# A minibinder against a Fimicolochytrium jonesii endonuclease/exonuclease/phosphatase

A phenylalanine stood out among the mostly polar and charged loop residues of this site on the target, an endonuclease/exonuclease/phosphatase from Fimicolochytrium jonesii. The binder was a helical protein of 78 residues. All structures and outcomes here were computed predictions of the interface, not measurements.

Target sequence: MEPQPTILKLLSWNINAAVEHRAERIAALCDIALQLDPDILCFQEVLSATHDHIQRYLAGDGYNDSGYERGRGLHTVVYVRKHIGADFQTTPLPGRMGRTCIIARCRGVGLTIASCHLESFRHNFERRVEQTRQIDAALQSEQRAVVCGDMNFILPEEAFPPPWRDVGPTEYTYDSLLNTSIRDGFRSRLDRLYVKGVGECDSRLVGSEPVDGMFVSDHFGIYAEIALGATDESIMGRAQ

Starting binder: SEREEALEELARLIKQVDSPGDFFARLDAHRSRRAKVRQIIDDSAALYDAIESLFDELGGEQVAKMSDEELLAIFRAA

Predicted complex (target, then binder):
């Protein structure tokens, strides 16, 4: 029996649904992801063909995923190693863009992961506030949890509220100065990683260097190692 | 002008979708291809609101039947 990790390896990445070089970009992105040997992958901007491609790429590596509903546009998809075990729940978010939050309850590590893609455009600040509020509320009873994804947070006050801790990289995740595939002049920390009830977290950007002259996405990814501590079976058994 | 060219592209693109949410989600997904259209919308809350109102008042079927000139008149006024 494969032991459960005490440090969780998580990758969150808006993988860019754009058609330009899509097959090459997704292949290179999956190579980067697999080299990290993650326990959990949280991808945003997944399309039908991209989901099929990712599933083939991950086929030998033992992941279950939250699925993709064909005929609907962009998806957020979460992939969890089979030995961890996860129950997936899709939660529609309020707004006009059909955005969702995927909640993965990871039984093997006693941790709940939410991956989301919040409403785009700076004018939608109030819609993102309500989306954030609903995700926070949905996880209110969870003692140990992570929220990650493309938050589209642009204004300084945009954040998840306490008790969430912002443990994501402080650098821009969308950066037109560093990422030459972007032409809009924009730079922001759109992508975030928040935790509650867990130990120390180390995080960094990935995909910030080109592969054969190509950036794999218009977003950099967030790779994190999240300390879960030792399994507390003796305490859990006595605390009944 | 670049703004006028972007408004012309906006008018063509908006007729290809059924809802404002689908339109904006497509712009977000195709940033490099549609950067000029995205920029004029980012620069103008009035234009963003005009696009949503257009769909809310008329519906996607009626928007798809509008001429580019009709749409441009609305967008220039915003």
């Amino acid at each position: 029996m494969e032991p459960q990790p005490t440090i969780l390896k998580l990758l969150s990445w808006n993988i860019n649904a754009a058609v330009e070089h899509r097959a090459e970009r997704i292949a290179a992105l999956c190579d980067i992801a697999l080299q990290l040997d993650p326990d959990i992958l949280c991808f945003q901007e997944v399309l039908s063909a991209t989901h099929d491609h990712i599933q083939r790429y991950l086929a030998g590596d033992g992941y279950n995923d939250s699925g993709y509903e064909r005929g609907r546009g962009l998806h957020t998809v979460v992939y969890v190693r089979k030995h961890i075990g996860a129950d997936f729940q899709t939660t529609p978010l309020p707004g006009r863009m059909g955005r969702t939050c995927i909640i993965a309850r990871c039984r093997g590590v006693g941790l709940t992961i939410a991956s989301c893609h919040l409403e785009s455009f700076r004018h939608n600040f109030e819609r993102r506030v309500e989306q954030t509020r609903q995700i926070d509320a949905a996880l209110q009873s969870e003692q140990r949890a992570v929220v990650c994804g493309d938050m589209n947070f642009i204004l300084p006050e945009e954040a998840f509220p306490p008790p969430w801790r912002d443990v994501g990289p402080t650098e821009y995740t969308y950066d037109s100065l560093l990422n030459t595939s972007i032409r809009d002049g924009f730079r922001s920390r759109l992508d975030r990683l928040y935790v509650k009830g867990v130990g120390e977290c180390d995080s960094r950007l990935v995909g910030s260097e080109p592969v054969d002259g190509m950036f794999v996405s218009d977003h950099f990814g967030i790779y994190a190692e999240i300390a879960l501590g030792a399994t507390d079976e003796s305490i859990m058994g006595r605390a009944q | 002008s670049e703004r006028e060219e972007a408004l012309e592209e906006l008018a063509r693109l908006i007729k290809q979708v059924d809802s404002p949410g689908d339109f904006f989600a497509r712009l977000d997904a195709h940033r490099s291809r549609r950067a000029k259209v995205r920029q004029i919308i980012d620069d103008s809350a009035a234009l963003y609101d005009a696009i949503e109102s257009l769909f809310d008042e008329l519906g996607g079927e009626q928007v798809a039947k509008m001429s580019d000139e009709e749409l441009l008149a609305i967008f220039r006024a915003a």

That phenylalanine, target Phe121, initially lay against binder helices 2, 3 and 4. Each step edited the running best, which began as the starting design.

## Helices 2 to 4 around target Phe121

Step 1 was A25L+L27E+A29Y+S32I. Binder Leu27 had rested on target Phe121, and Ala29 shared a backbone hydrogen bond with target Ala18. Ala25 grazed target Arg99, and Ser32 grazed target Ser181 and Arg183. Relative to the running best, the edits made the predicted interaction weaker. No reliable pose emerged, and no single edit could be blamed.

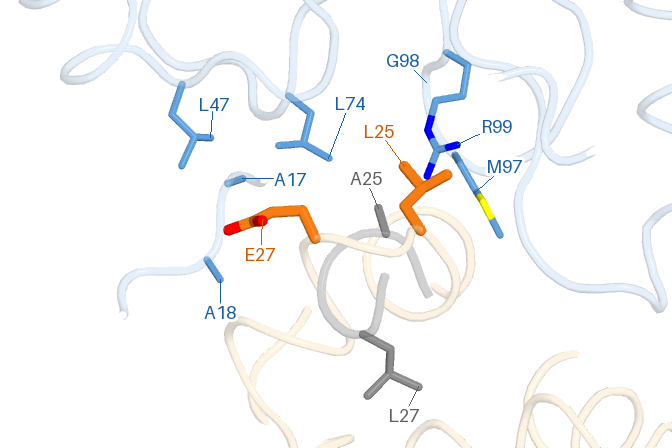
L27E and A25L laid onto the earlier pose near target Ala18, Leu74, Met97 and Arg99, with old side chains gray, new ones orange and target residues blue. These views use one predicted model apiece and draw its polar contacts as dashes; some don't hold up in repeat predictions, and the text doesn't count them.

Step 2, Y48K, replaced a helix 4 tyrosine that lay against target Phe121 and His123 and hydrogen-bonded to Asn124. The edit seemed to hurt predicted binding. The binder could not be placed with confidence, perhaps because flexible lysine lacks the flat face that an aromatic ring offers to other rings.

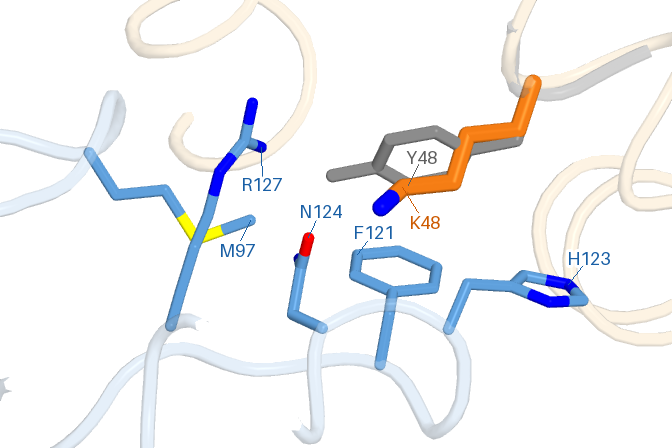
Y48K laid onto the earlier pose, beside target Phe121, His123, Asn124 and Arg127.

Step 3, L27R, changed only the helix 2 leucine touching target Phe121. Per the model, binding moved downward. The pose was uncertain, but a long, charged side chain plausibly fitted poorly in space suited to a compact hydrophobic one.

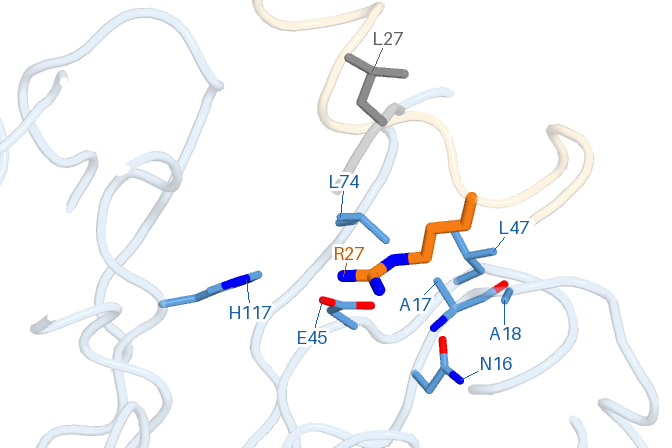
L27R laid onto the earlier pose, near target Glu45, Leu47, Leu74 and His117.

## Helix 5 and helix 3

Step 4, K65Q, altered a helix 5 lysine with no consistent target contact. In this variant, the modelled bond with the target was stronger than in the running best, and the edit was kept. Gln65 found no lasting partner either, although binder Ala25 now touched target Met97. The contacts at position 65 did not explain the gain.

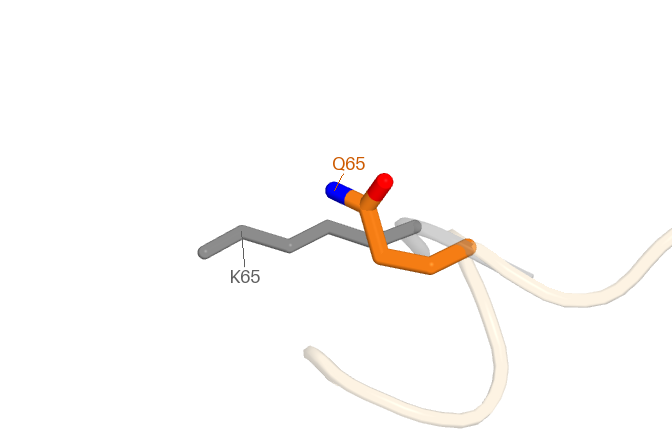
K65Q, with no target residue near enough to be drawn.

Step 5, R33Q, replaced a helix 3 arginine salt-bridged to target Glu20. The predicted change in binding was an increase, and the edit was carried forward. Gln33 hydrogen-bonded to Glu20 and lay against it, while binder Ser32 gained a hydrogen bond to the backbone of target Arg183. The shorter, neutral amide may have let this stretch settle closer.

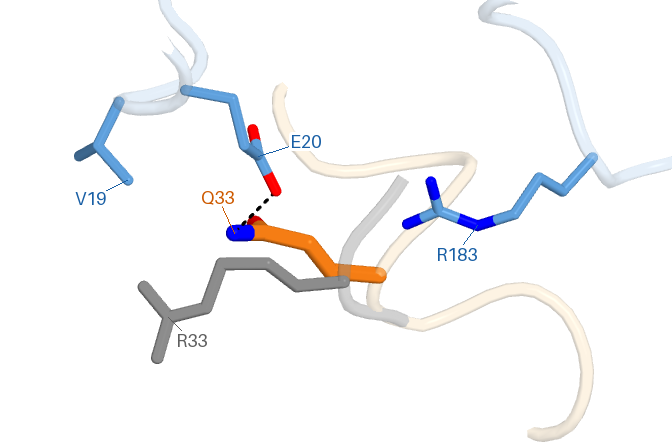
R33Q beside target Val19, Glu20 and Arg183.

Step 6, R38Y, exchanged a helix 3 arginine that leaned on target Phe121. The edit made the computed interaction stronger and joined the running best. Tyr38 met the same ring. Binder Arg31 gained a salt bridge to target Asp184, and binder Asp42 gained contact with Phe121 and a hydrogen bond to the backbone of target Arg122. Ring against ring packing probably seated the helix better.

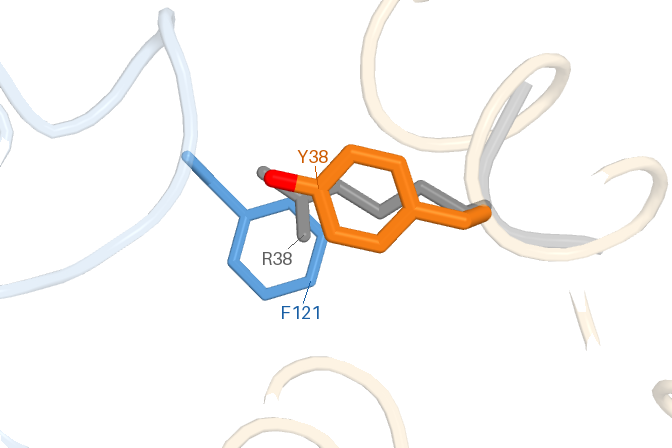
R38Y against target Phe121.

## From target Tyr174 to the Arg96 loop

Step 7, R31K, changed an arginine that lay on target Tyr174 and Phe186 and paired with Asp184. In the prediction, the edit appeared to harm binding. Lys31 kept only Tyr174. Binder Ser32 lost its hydrogen bond to target Arg183, and binder Asp42 its salt bridge to target Arg122. Charge alone apparently could not replace arginine's broad, flat guanidinium group.

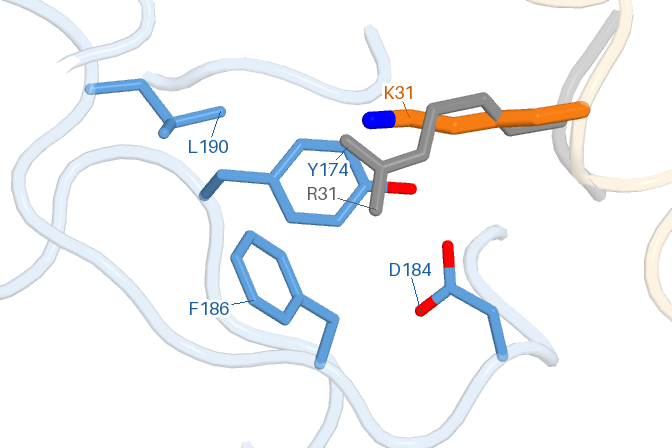
R31K among target Tyr174, Asp184, Phe186 and Leu190.

Step 8, D28H, replaced an aspartate that paired with target Arg99, touched and hydrogen-bonded to Ser120, and sat near the like charge of Glu45. Modelled binding moved sharply downward. His28 lay on target Leu74 instead. New contacts appeared, including binder Arg31 with target Asp218, but binder Leu27, His30 and Arg31 left target Phe121, Ala18 and Tyr174, respectively. The rigid ring may have pushed its neighbours out of place.

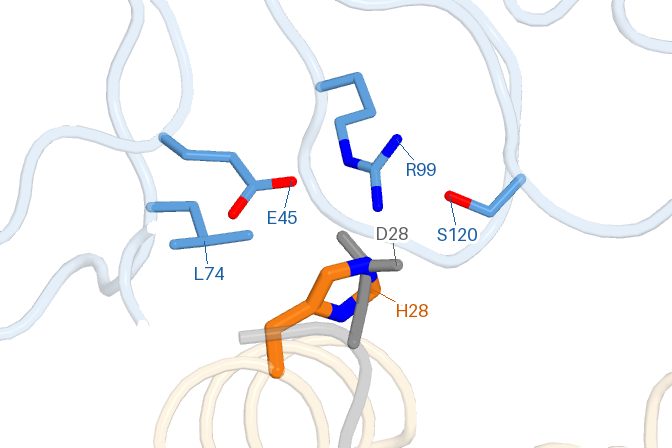
D28H, with the old binder laid onto the new pose, near target Glu45, Leu74, Arg99 and Ser120.

Step 9 was P20Q+F24M+R31Q+D56T. Binder Pro20 had grazed target Arg96, with which binder Asp56 formed a salt bridge. Phe24 covered target Met97 and Phe121, and Arg31 engaged target Tyr174, Phe186 and Asp184. The variant's predicted hold on the target was far weaker than that of the running best. No dependable pose resulted. Removing a ring and two charged partners together was plausibly too much, though their shares were unknown.

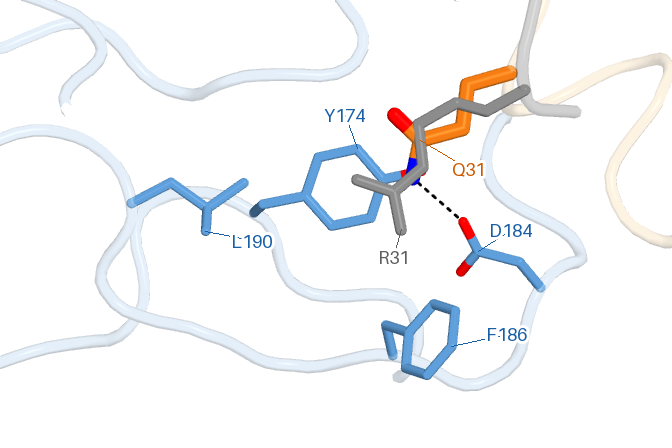
R31Q near target Tyr174, Asp184, Phe186 and Leu190.

Step 10 was L27F+D28E+A29K+R31P. Binder Leu27 had touched target Phe121, Asp28 engaged target Arg99 and Ser120, Ala29 brushed target Ala18 and its surroundings, and Arg31 held target Tyr174, Phe186 and Asp184. The computed change in binding was a large decrease. The binder's placement was unresolved. Proline can distort a helical backbone, but any of the edits could have contributed.

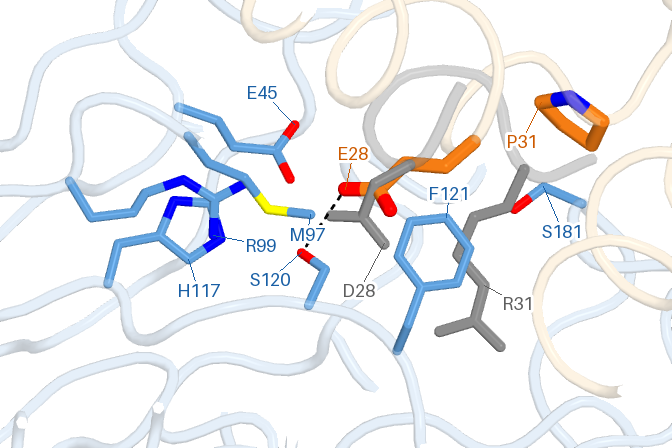
D28E and R31P near target Glu45, Arg99, Ser120 and Phe121.

## The ring of target Phe121 and its flanking loops

Step 11 applied L27F alone to the leucine resting on target Phe121. Relative to the running best, it made the predicted interaction far weaker. Phe27 only skimmed Phe121, and binder Asp28, His30 and Ser32 lost contacts with target Ser120, Ala18 and Arg183, respectively. Like arginine, phenylalanine probably had the wrong size or shape here, which could also account for much of step 10.

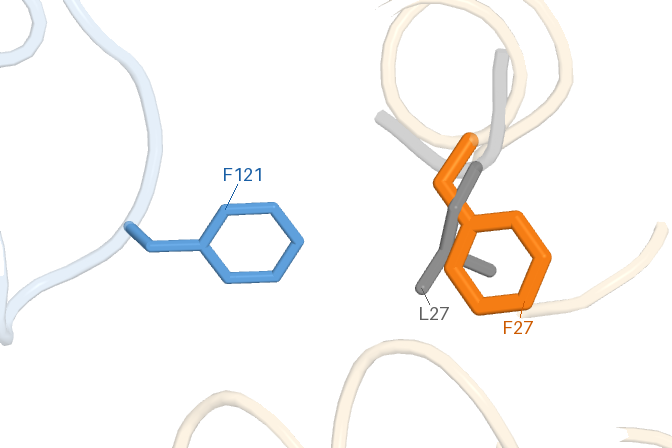
L27F beside target Phe121.

Step 12, Y38F, removed the hydroxyl from the tyrosine lying on target Phe121. This seemed not to matter for predicted binding, so Tyr38 stayed. Phe38 made the same contact, suggesting that the ring was the useful part.

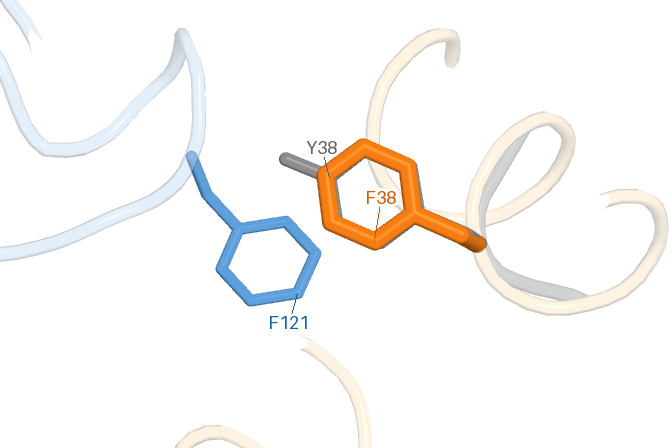
Y38F against target Phe121.

Step 13 was P20I+G21E+A29I+D42E. Binder Pro20 and Gly21 had only grazed the target's Arg96 loop, and Ala29 the region around target Ala18. Asp42 engaged target Phe121, Arg122 and His123. Per the model, binding moved upward, and all four edits were kept.

The pose shifted. Ile20 lay on target Arg96, Glu21 on target Met97 and Gly98, and Ile29 on target Leu47, with a backbone hydrogen bond to Val19. Glu42 still met target Phe121 and the Arg122 backbone, but lacked the salt bridge and the bond to His123. Binder Asp28 traded target Ser120 for Leu74, and binder Leu27 left Phe121, while binder Ile41 and Tyr48 added contacts with target His123 and Asn124. Fuller packing along helix 2 may have outweighed the losses.

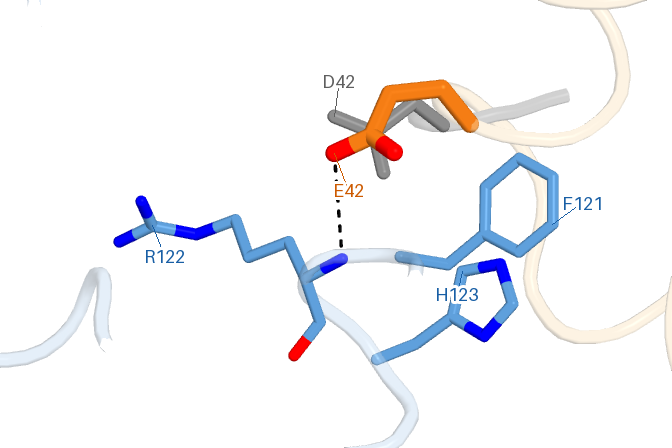
D42E beside target Phe121, Arg122 and His123.

## Around target Leu74, Glu20 and Leu47

Step 14, D28M, replaced the aspartate that now touched target Leu74 and still paired with Arg99 near Glu45. The modelled bond with the target was about as strong as in the running best, and Asp28 stayed. Met28 kept only the Leu74 contact. Relief from repulsion by Glu45 may have offset the lost salt bridge, and a flexible chain may fit more easily than histidine had in the earlier pose.

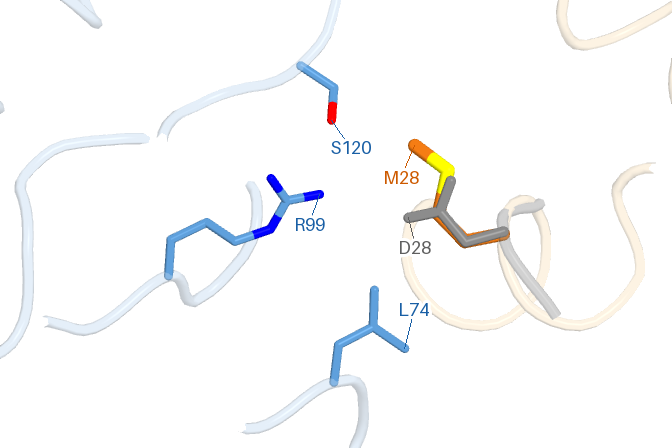
D28M near target Leu74, Arg99 and Ser120.

Step 15, S32L, changed a serine that by now just brushed target Glu20. The predicted change in binding was essentially none, and the edit was not kept. Leu32 lay against Glu20, but a hydrocarbon probably gained little beside a charged residue.

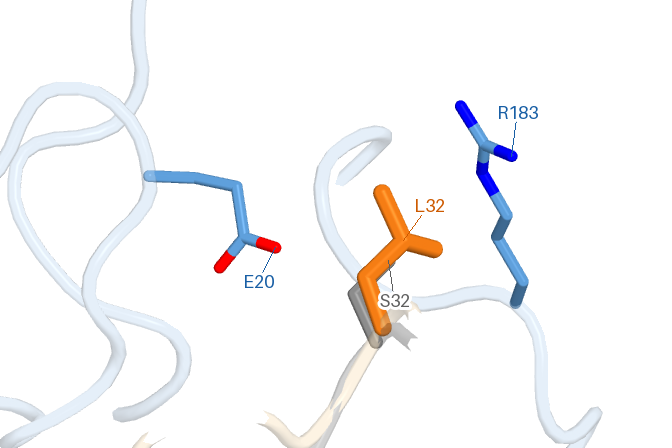
S32L near target Glu20 and Arg183.

Step 16, I29A, reverted the isoleucine that touched target Leu47 and shared a backbone hydrogen bond with Val19. The edit made the computed interaction weaker, so Ile29 stayed. Ala29 kept the hydrogen bond but lost Leu47, suggesting that this hydrophobic contact supplied part of the gain in step 13.

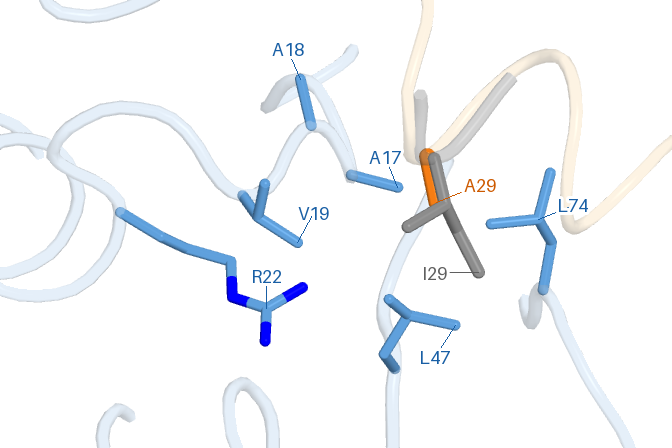
I29A near target Val19, Leu47 and Leu74.

## The whole interface

The best design came from step 13 and carried P20I+G21E+A29I+R33Q+R38Y+D42E+K65Q. Its predicted binding was far better than that of the start, with a confidently modelled interface.

Final binder: SEREEALEELARLIKQVDSIEDFFARLDIHRSQRAKVYQIIEDSAALYDAIESLFDELGGEQVAQMSDEELLAIFRAA

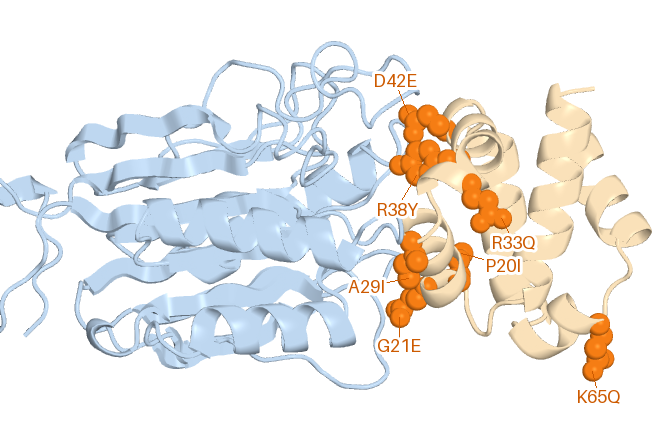
The final complex, with the target pale blue, the binder pale orange and side chains that differ from the start as orange spheres.

The predictions favored surrounding target Phe121 with aromatic and hydrophobic binder residues: tyrosine or phenylalanine at 38 and tyrosine at 48, alongside Phe24 and Ile41, neither of which was tested alone. They also favored isoleucine at 29 against target Leu47, arginine at 31 for target Asp184, and glutamine at 33 and 65, although neither glutamine held a steady contact in the final pose. Binder Glu52 and Asp56 supplied acidic partners for target Arg96, with Glu52 also reaching Arg127, but their separate worth was untested.

Binder position 28 accepted aspartate or methionine, and position 32 serine or leucine. In the backgrounds tried, the predictions argued against arginine or phenylalanine at 27, histidine at 28, alanine at 29, and lysine at 31 or 48.